# Fitting a helical minibinder to a PadR-family regulator

How can a small protein cover exposed aromatic rings while satisfying the charges and backbone groups beside them? This site on an Actinomycetes DNA-binding transcriptional regulator of the PadR family presents all three, on helices flanked by polar loops. The structures and binding changes described here all come from computation, and none is confirmed by measurement.

Target sequence: MLVKHGLLALLESGPMYGYQLRVAFDSATGGTWPLNIGQVYTTLSRLERDDLVAALPENEGQRPYEITAGGRDELRKWFATPVQRGDRPRDEVAIKLALAITTPGVDVAKVVMTQRTATMRTLQEYTRLKTQPGELPWLLVLDAMIFQAQAELRWLDHCEASLLRDDPRPVADTTDVEAPR

Starting 72-residue binder: SKKEKEKELFKLAMKVLYKFEKEAKKMGIEDINEMAKELEKIVEKYMEAGNVEGLRKFYENFDAKEFIKQFQ

Predicted starting complex, target first:
């Protein structure tokens, strides 16, 4: 989904060759979205089949592509439409924790700790990258990754606190009504 | 100039990669991702080295059909 609309957006400025698109895409995403030239050509073939781009006549051993009116309409719709969170696999960390809680023999506290450690390293790396100069589009993408890592750390802290409160104790006989918190 | 060298390298890179894509399409090959990745590595080595004549010779001698056969 991102590659399709990314290439359409780049073509709004005028016709481009496949390798120009690959390089421009890499620049526009700050290198955070790997894309090789084979994926570009495969995507262009699909866009051409769908009449969203058109191949122009070959010139000097190169073929430019241009966005069509249909491609511009598709791009306009995409920018006007919010990203649907249900279109992607949900947060694997959340599902993993839920399964850990219900799977016998799993050390849930260790699952949480292991994830927290990895997420903290990710946050440290993104924070380090943010100290480097960069253009606003890249800095906003980097900020989004930082906010996401911080939110996950907060959520993991909440999970850990919740698991401590839900730590069951063996039930004594029926005369013991003490209930720890 | 350095700017002219970079422009020529980029132009040659585009020509190599298009030559590959054109032949792969002609041969009806559906999955070109690994081949394209390997060719891009070769081309980018010349570009990183600033080696205009090396890339030009590579383009002039590049047989896309033979390159593709190495992966089949």
């Amino acid at each position: 989904m991102l590659v399709k609309h990314g290439l359409l957006a780049l073509l709004e400025s005028g016709p481009m060759y496949g390798y120009q698109l690959r390089v421009a895409f890499d620049s526009a995403t700050g290198g955070t979205w790997p894309l090789n030239i084979g994926q570009v050509y495969t995507t262009l073939s699909r866009l051409e089949r769908d009449d969203l781009v058109a191949a122009l006549p070959e010139n000097e051993g190169q073929r430019p592509y241009e966005i069509t009116a249909g491609g511009r309409d598709e791009l306009r719709k995409w920018f006007a439409t919010p990203v649907q969170r249900g279109d992607r696999p949900r947060d694997e960390v959340a599902i993993k924790l839920a399964l850990a809680i219900t799977t016998p023999g799993v050390d849930v506290a260790k699952v949480v700790m292991t994830q927290r450690t990895a997420t903290m390293r990710t946050l440290q790396e993104y924070t380090r990258l943010k100290t480097q100069p960069g253009e606003l589009p890249w800095l906003l993408v980097l900020d989004a990754m930082i906010f996401q890592a911080q939110a996950e750390l907060r959520w993991l802290d909440h999970c850990e606190a919740s698991l401590l409160r839900d730590d069951p104790r063996p039930v004594a006989d029926t005369t013991d009504v003490e209930a720890p918190r | 100039s350095k700017k002219e060298k970079e422009k020529e390298l980029f132009k040659l890179a585009m020509k190599v990669l298009y030559k590959f894509e054109k032949e792969a399409k002609k041969m009806g090959i559906e999955d070109i991702n690994e081949m394209a990745k390997e060719l891009e590595k070769i081309v980018e080595k010349y570009m990183e080295a600033g080696n205009v004549e090396g890339l030009r010779k590579f383009y002039e001698n590049f047989d896309a059909k033979e390159f593709i056969k190495q992966f089949q």

Each step edits the incumbent, the best design so far. Target residues are marked as such, and all others belong to the binder.

## The binding face of helices 1 and 2

Problem 1. If we introduce F10L, should we expect the binder to improve?

Solution. No, expect a decline. Phe10, on helix 1, rests against target Tyr19, Gln20 and Val23, and the leucine variant has no reliably modelled bound position. Leucine is also hydrophobic, so the size or flatness of the ring probably matters.

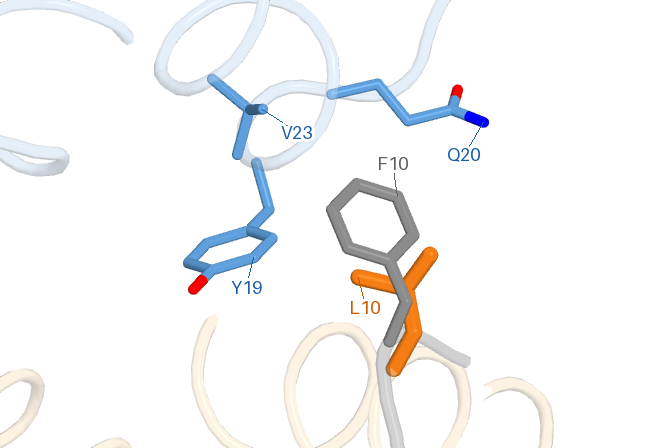
F10L beside target Tyr19, Gln20 and Val23, with the old side chain gray, the new one orange and target residues blue. Each close-up shows one of several predicted models, with close polar atoms joined by dashes; the text counts only contacts that most of the models share.

Problem 2. Could K11T/E44W give the binder a tighter hold?

Solution. No, a looser hold is predicted. Lys11 forms a salt bridge with target Glu60, while Glu44, on helix 2, pairs with target Arg22 and hydrogen-bonds to target Tyr19. The new contacts are uncertain, but neither replacement is charged, so either lost pairing could be responsible.

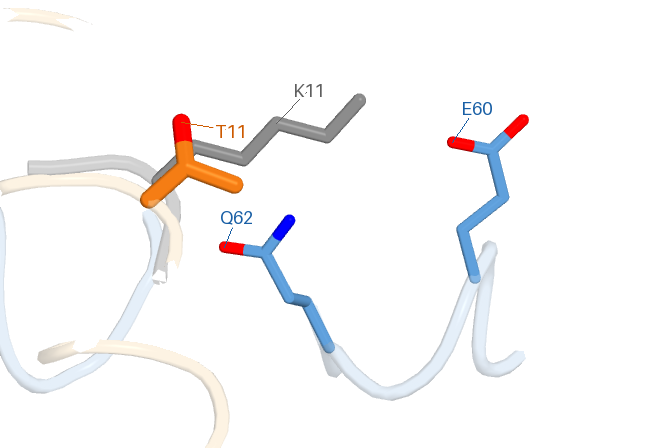
K11T near target Glu60 and Gln62.

Problem 3. What is the binding consequence of Y18F/E21M?

Solution. Reduced binding is predicted. Tyr18 lies along the target loop from Glu58 to Arg63 and hydrogen-bonds to both those residues, while Glu21 touches target Tyr41. The variant cannot be placed with confidence. The missing hydroxyl is a plausible cause, though Met21 may share the blame.

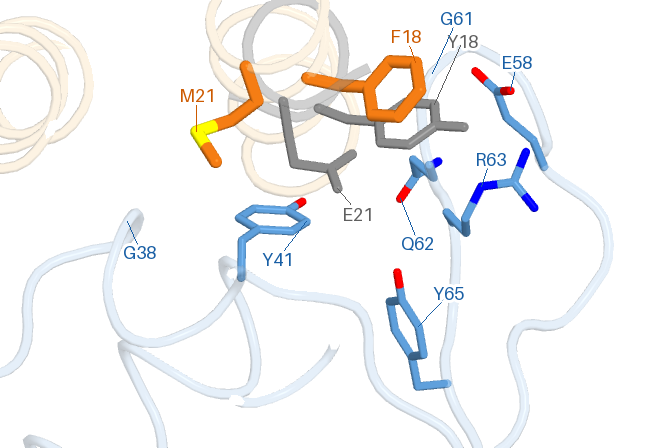
Y18F/E21M with target Tyr41, Glu58, Gln62 and Arg63.

Problem 4. Should we expect K15N/M47V to improve the binder?

Solution. No, expect a decline. Lys15 leans on target Gln62, and Met47, on helix 2, only grazes target Tyr19. Shorter side chains may fail to reach, and both replacements favor helices less, but no dependable model of the complex tests either idea.

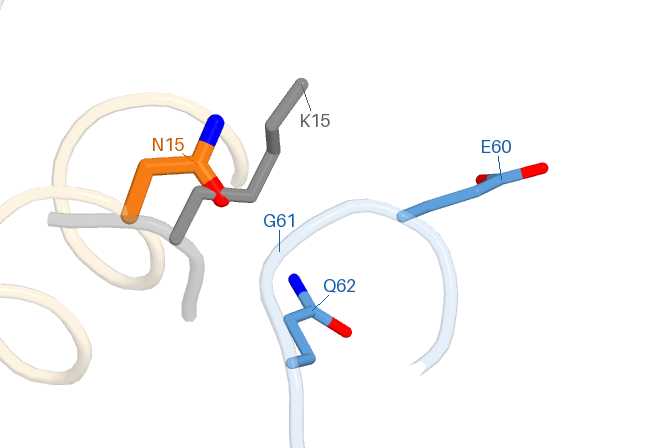
K15N beside target Glu60, Gly61 and Gln62.

Problem 5. Could K7E tighten the binder's hold?

Solution. No, the predicted hold stays similar. Neither lysine nor glutamate at this helix 1 position keeps a contact with the target, which may be why the charge reversal matters little. The starting design remains the incumbent.

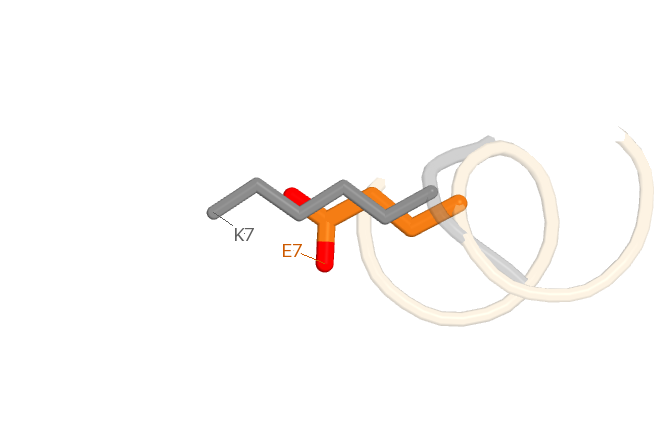
K7E, with no target residue near enough to draw.

## Around the target's tyrosines and polar loop

Problem 6. What does E21F/G50L do to binding?

Solution. Predicted binding is essentially unaltered, and neither edit is kept. Phe21 meets target Tyr41 as Glu21 does, and loop position 50 makes no lasting target contact in either form. Tyr18 gains contact with target Tyr41 but loses its hydrogen bond to target Glu58, and Ala13 loses touch with target Tyr19. Gains and losses may cancel.

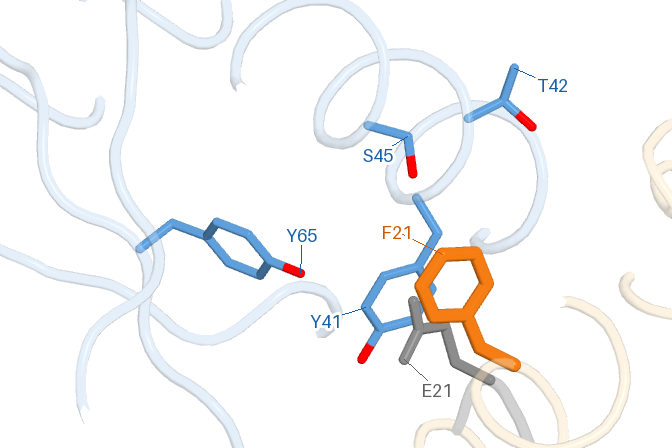
E21F with target Tyr41, Thr42, Ser45 and Tyr65.

Problem 7. If we introduce Y18D, should we expect an improvement?

Solution. No, expect a decline. Aspartate removes the ring that lies along the target loop and could bring a negative charge near target Glu58. Its placement is unresolved, but this lone edit supports the suspicion from step 3 that Tyr18 matters.

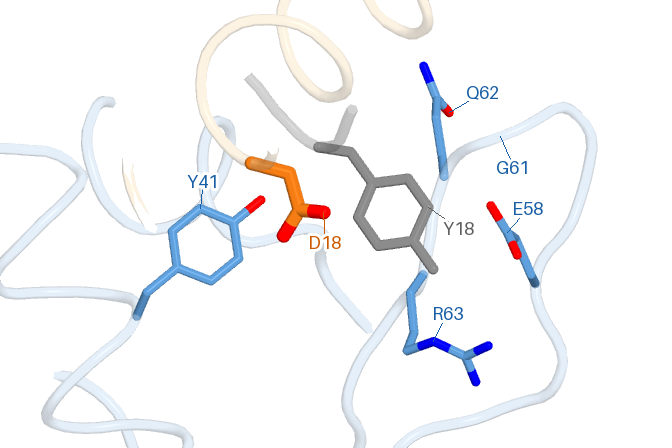
Y18D with target Tyr41, Glu58, Gln62 and Arg63.

Problem 8. Could A13F give the binder a firmer grip?

Solution. No, the computed grip is looser. The methyl group of Ala13 already touches target Tyr19, and the variant finds no convincing bound arrangement. There is probably too little room for a phenyl ring.

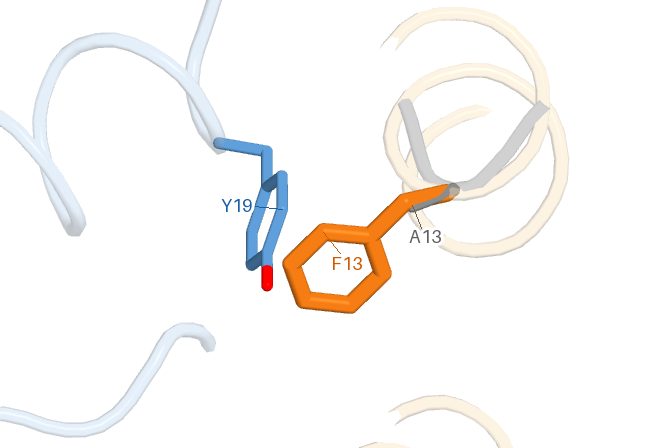
A13F beside target Tyr19, with the variant overlaid on the incumbent's pose.

Problem 9. How does K15Y affect binding?

Solution. Binding is predicted to fall. Lys15 lies against target Gln62, while the tyrosine's contacts are uncertain. Together with step 4, this suggests that a flexible, positive side chain suits the loop bearing target Glu60.

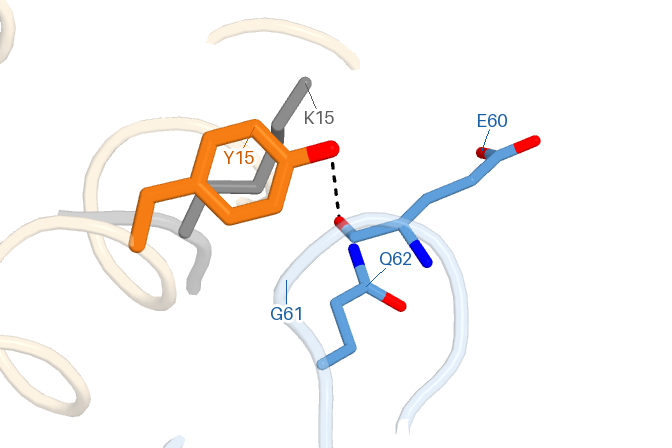
K15Y near target Glu60, Gly61 and Gln62.

Problem 10. Should we expect a better binder from Y18E/E40N?

Solution. No, expect a worse one. Tyr18 again loses the ring that covers the target loop. Glu40, on helix 2, sits among target Tyr19, Arg22 and Ile37, pairing with the arginine and hydrogen-bonding to the isoleucine's backbone. Neutral asparagine cannot keep that salt bridge. The complex is not reliably modelled, and either edit could be at fault.

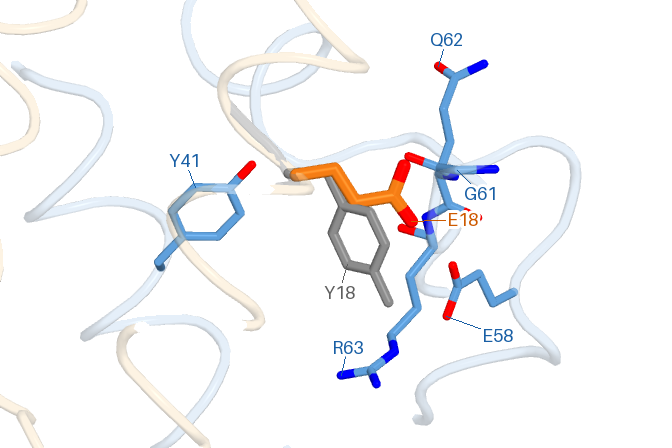
Y18E overlaid on the incumbent's pose, with target Tyr41, Glu58, Gln62 and Arg63.

Problem 11. Could F10V/M47I strengthen the hold on the target?

Solution. No, a weaker hold is predicted. The new contacts are unclear, but valine seems too small to span target Tyr19, Gln20 and Val23 as Phe10 does, echoing step 1. Replacing Met47, at the fringe of target Tyr19, may also contribute.

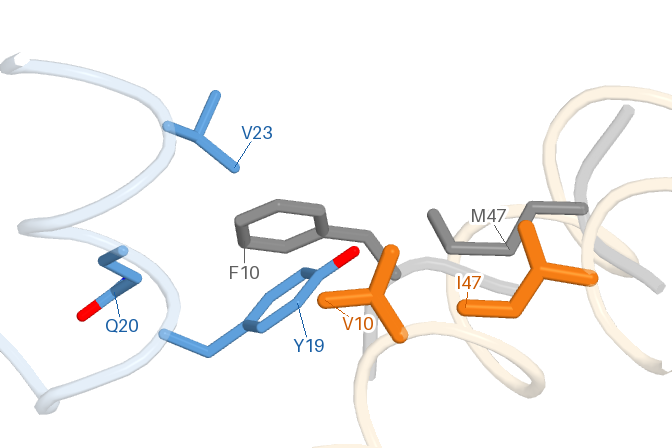
F10V/M47I with target Tyr19, Gln20 and Val23.

Problem 12. What is the binding consequence of E21Y?

Solution. Enhanced binding is predicted, and this variant becomes the incumbent. Tyr21 takes over the glutamate's contact with target Tyr41, which Tyr18 now touches too. Tyr18 gives up its hydrogen bond to target Glu58, and Lys25 its salt bridge to target Glu48.

A ring plausibly covers target Tyr41 better than glutamate does, yet Phe21 brings no gain in step 6. The hydroxyl may help at this partly polar surface, or G50L may mask a benefit in that step. The contacts do not settle it.

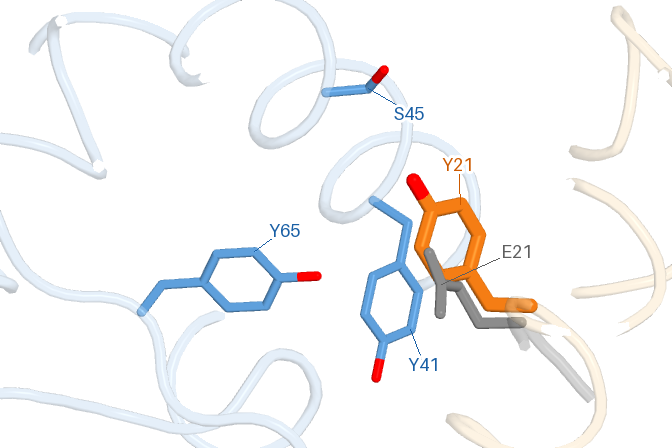
E21Y with target Tyr41, Ser45 and Tyr65.

## The acidic pair on helix 2 and the periphery

Problem 13. If we add E40M/E44D, should we expect the binder to improve?

Solution. No, expect a steep decline. Glu40 and Glu44 both pair with target Arg22, and they hydrogen-bond to the target's Ile37 backbone and Tyr19, respectively. No trustworthy pose emerges for the variant. Methionine lacks the carboxylate and aspartate has less reach, so together they probably disrupt this network.

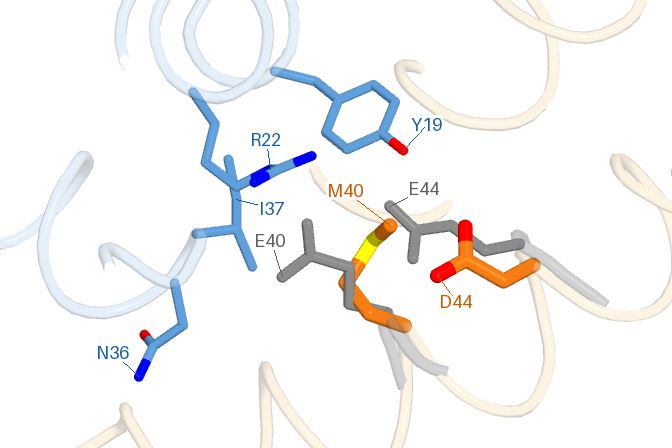
E40M/E44D overlaid on the incumbent's pose, with target Tyr19, Arg22, Asn36 and Ile37.

Problem 14. Could K7E/F58Y give the binder a tighter hold?

Solution. Yes, a tighter hold is predicted, and both edits join E21Y in the incumbent. Neither position 7 nor position 58, on helix 3, steadily touches the target before or after, so contacts do not explain the gain. K7E alone changes little in step 5, which hints at Tyr58 or the combination, but that comparison lacks Tyr21.

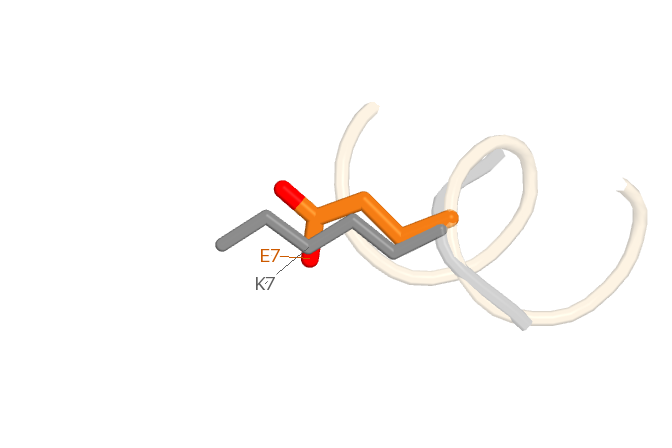
K7E, with no target residue within drawing range.

## Helix 1 opposite target Tyr19 and Gln62

Problem 15. What does F10N/K11L do to binding?

Solution. Sharply reduced binding is predicted. Asparagine removes the ring that covers target Tyr19 and Val23, and leucine removes the charge that pairs with target Glu60. The variant's bound position is uncertain. Both losses may count, consistent with steps 1, 2 and 11.

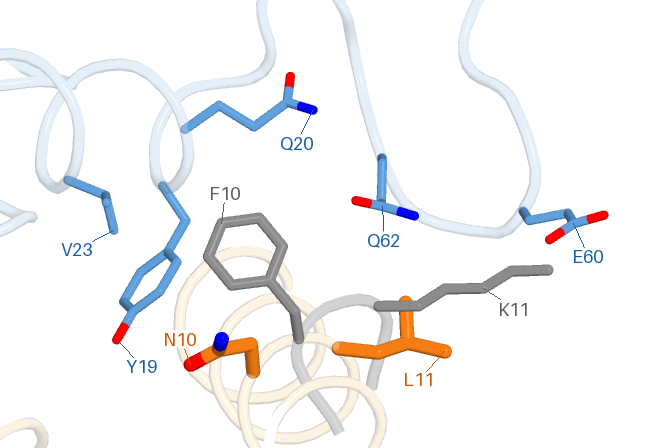
F10N/K11L with target Tyr19, Gln20, Val23, Glu60 and Gln62.

Problem 16. If we introduce M14D/E48A, should we expect the binder to improve?

Solution. Yes, a large improvement is expected, and both edits are kept. Met14 lies against target Tyr17, Tyr19, Gln20 and Gln62. Asp14 still touches both tyrosines and adds hydrogen bonds to the backbone of target Tyr19 and to target Gln62. Elsewhere, the backbone of Tyr18 gains a hydrogen bond to target Tyr41, and Glu40 loses contact with target Tyr19.

Target Tyr19 sits near the start of a helix, where backbone NH groups often lack partners and a negative charge is welcome. A short carboxylate plausibly caps that end as methionine cannot. Position 48, on helix 2, has no persistent target contact either way, so Asp14 is the likelier cause, although no variant separates the edits.

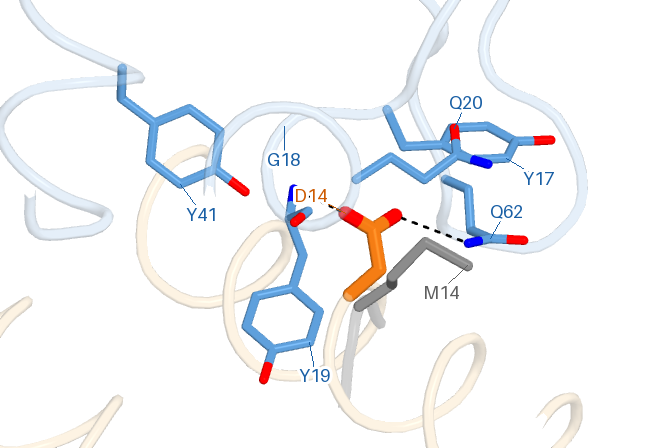
M14D with target Tyr17, Gly18, Tyr19, Gln20, Tyr41 and Gln62.

## The whole interface

The best design carries K7E/M14D/E21Y/E48A/F58Y. It is predicted to bind far better than the start, with a confidently modelled interface.

Final sequence: SKKEKEEELFKLADKVLYKFYKEAKKMGIEDINEMAKELEKIVEKYMAAGNVEGLRKYYENFDAKEFIKQFQ

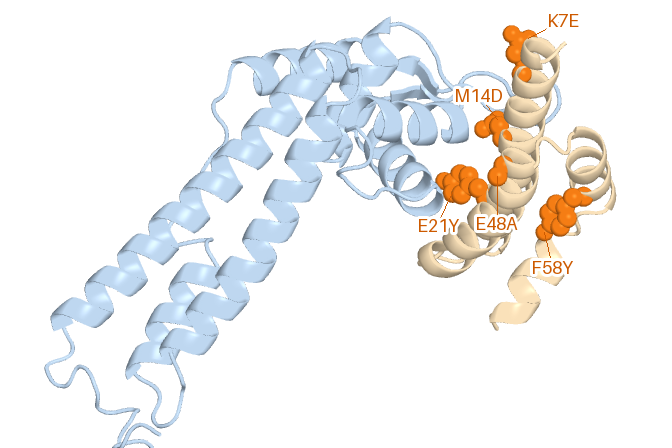
The final complex, with the target pale blue, the binder pale orange and side chains that differ from the start as orange spheres.

Around target Tyr19, the predictions favor a broad ring at Phe10, a small side chain at Ala13 and a short hydrogen-bond acceptor at Asp14, the last tested only alongside E48A. Leu17 adds hydrophobic contact there but is never varied. Toward target Tyr41 and the polar loop, they favor tyrosines at 18 and 21, with lysines at 11 and 15. On helix 2, they favor glutamates at 40 and 44 facing target Arg22, although the evidence for these and for Lys11 comes from paired edits.

The same predictions argue against shrinking Phe10, crowding position 13, trading Tyr18 for an acid, or removing the charges that face target Arg22 and Glu60.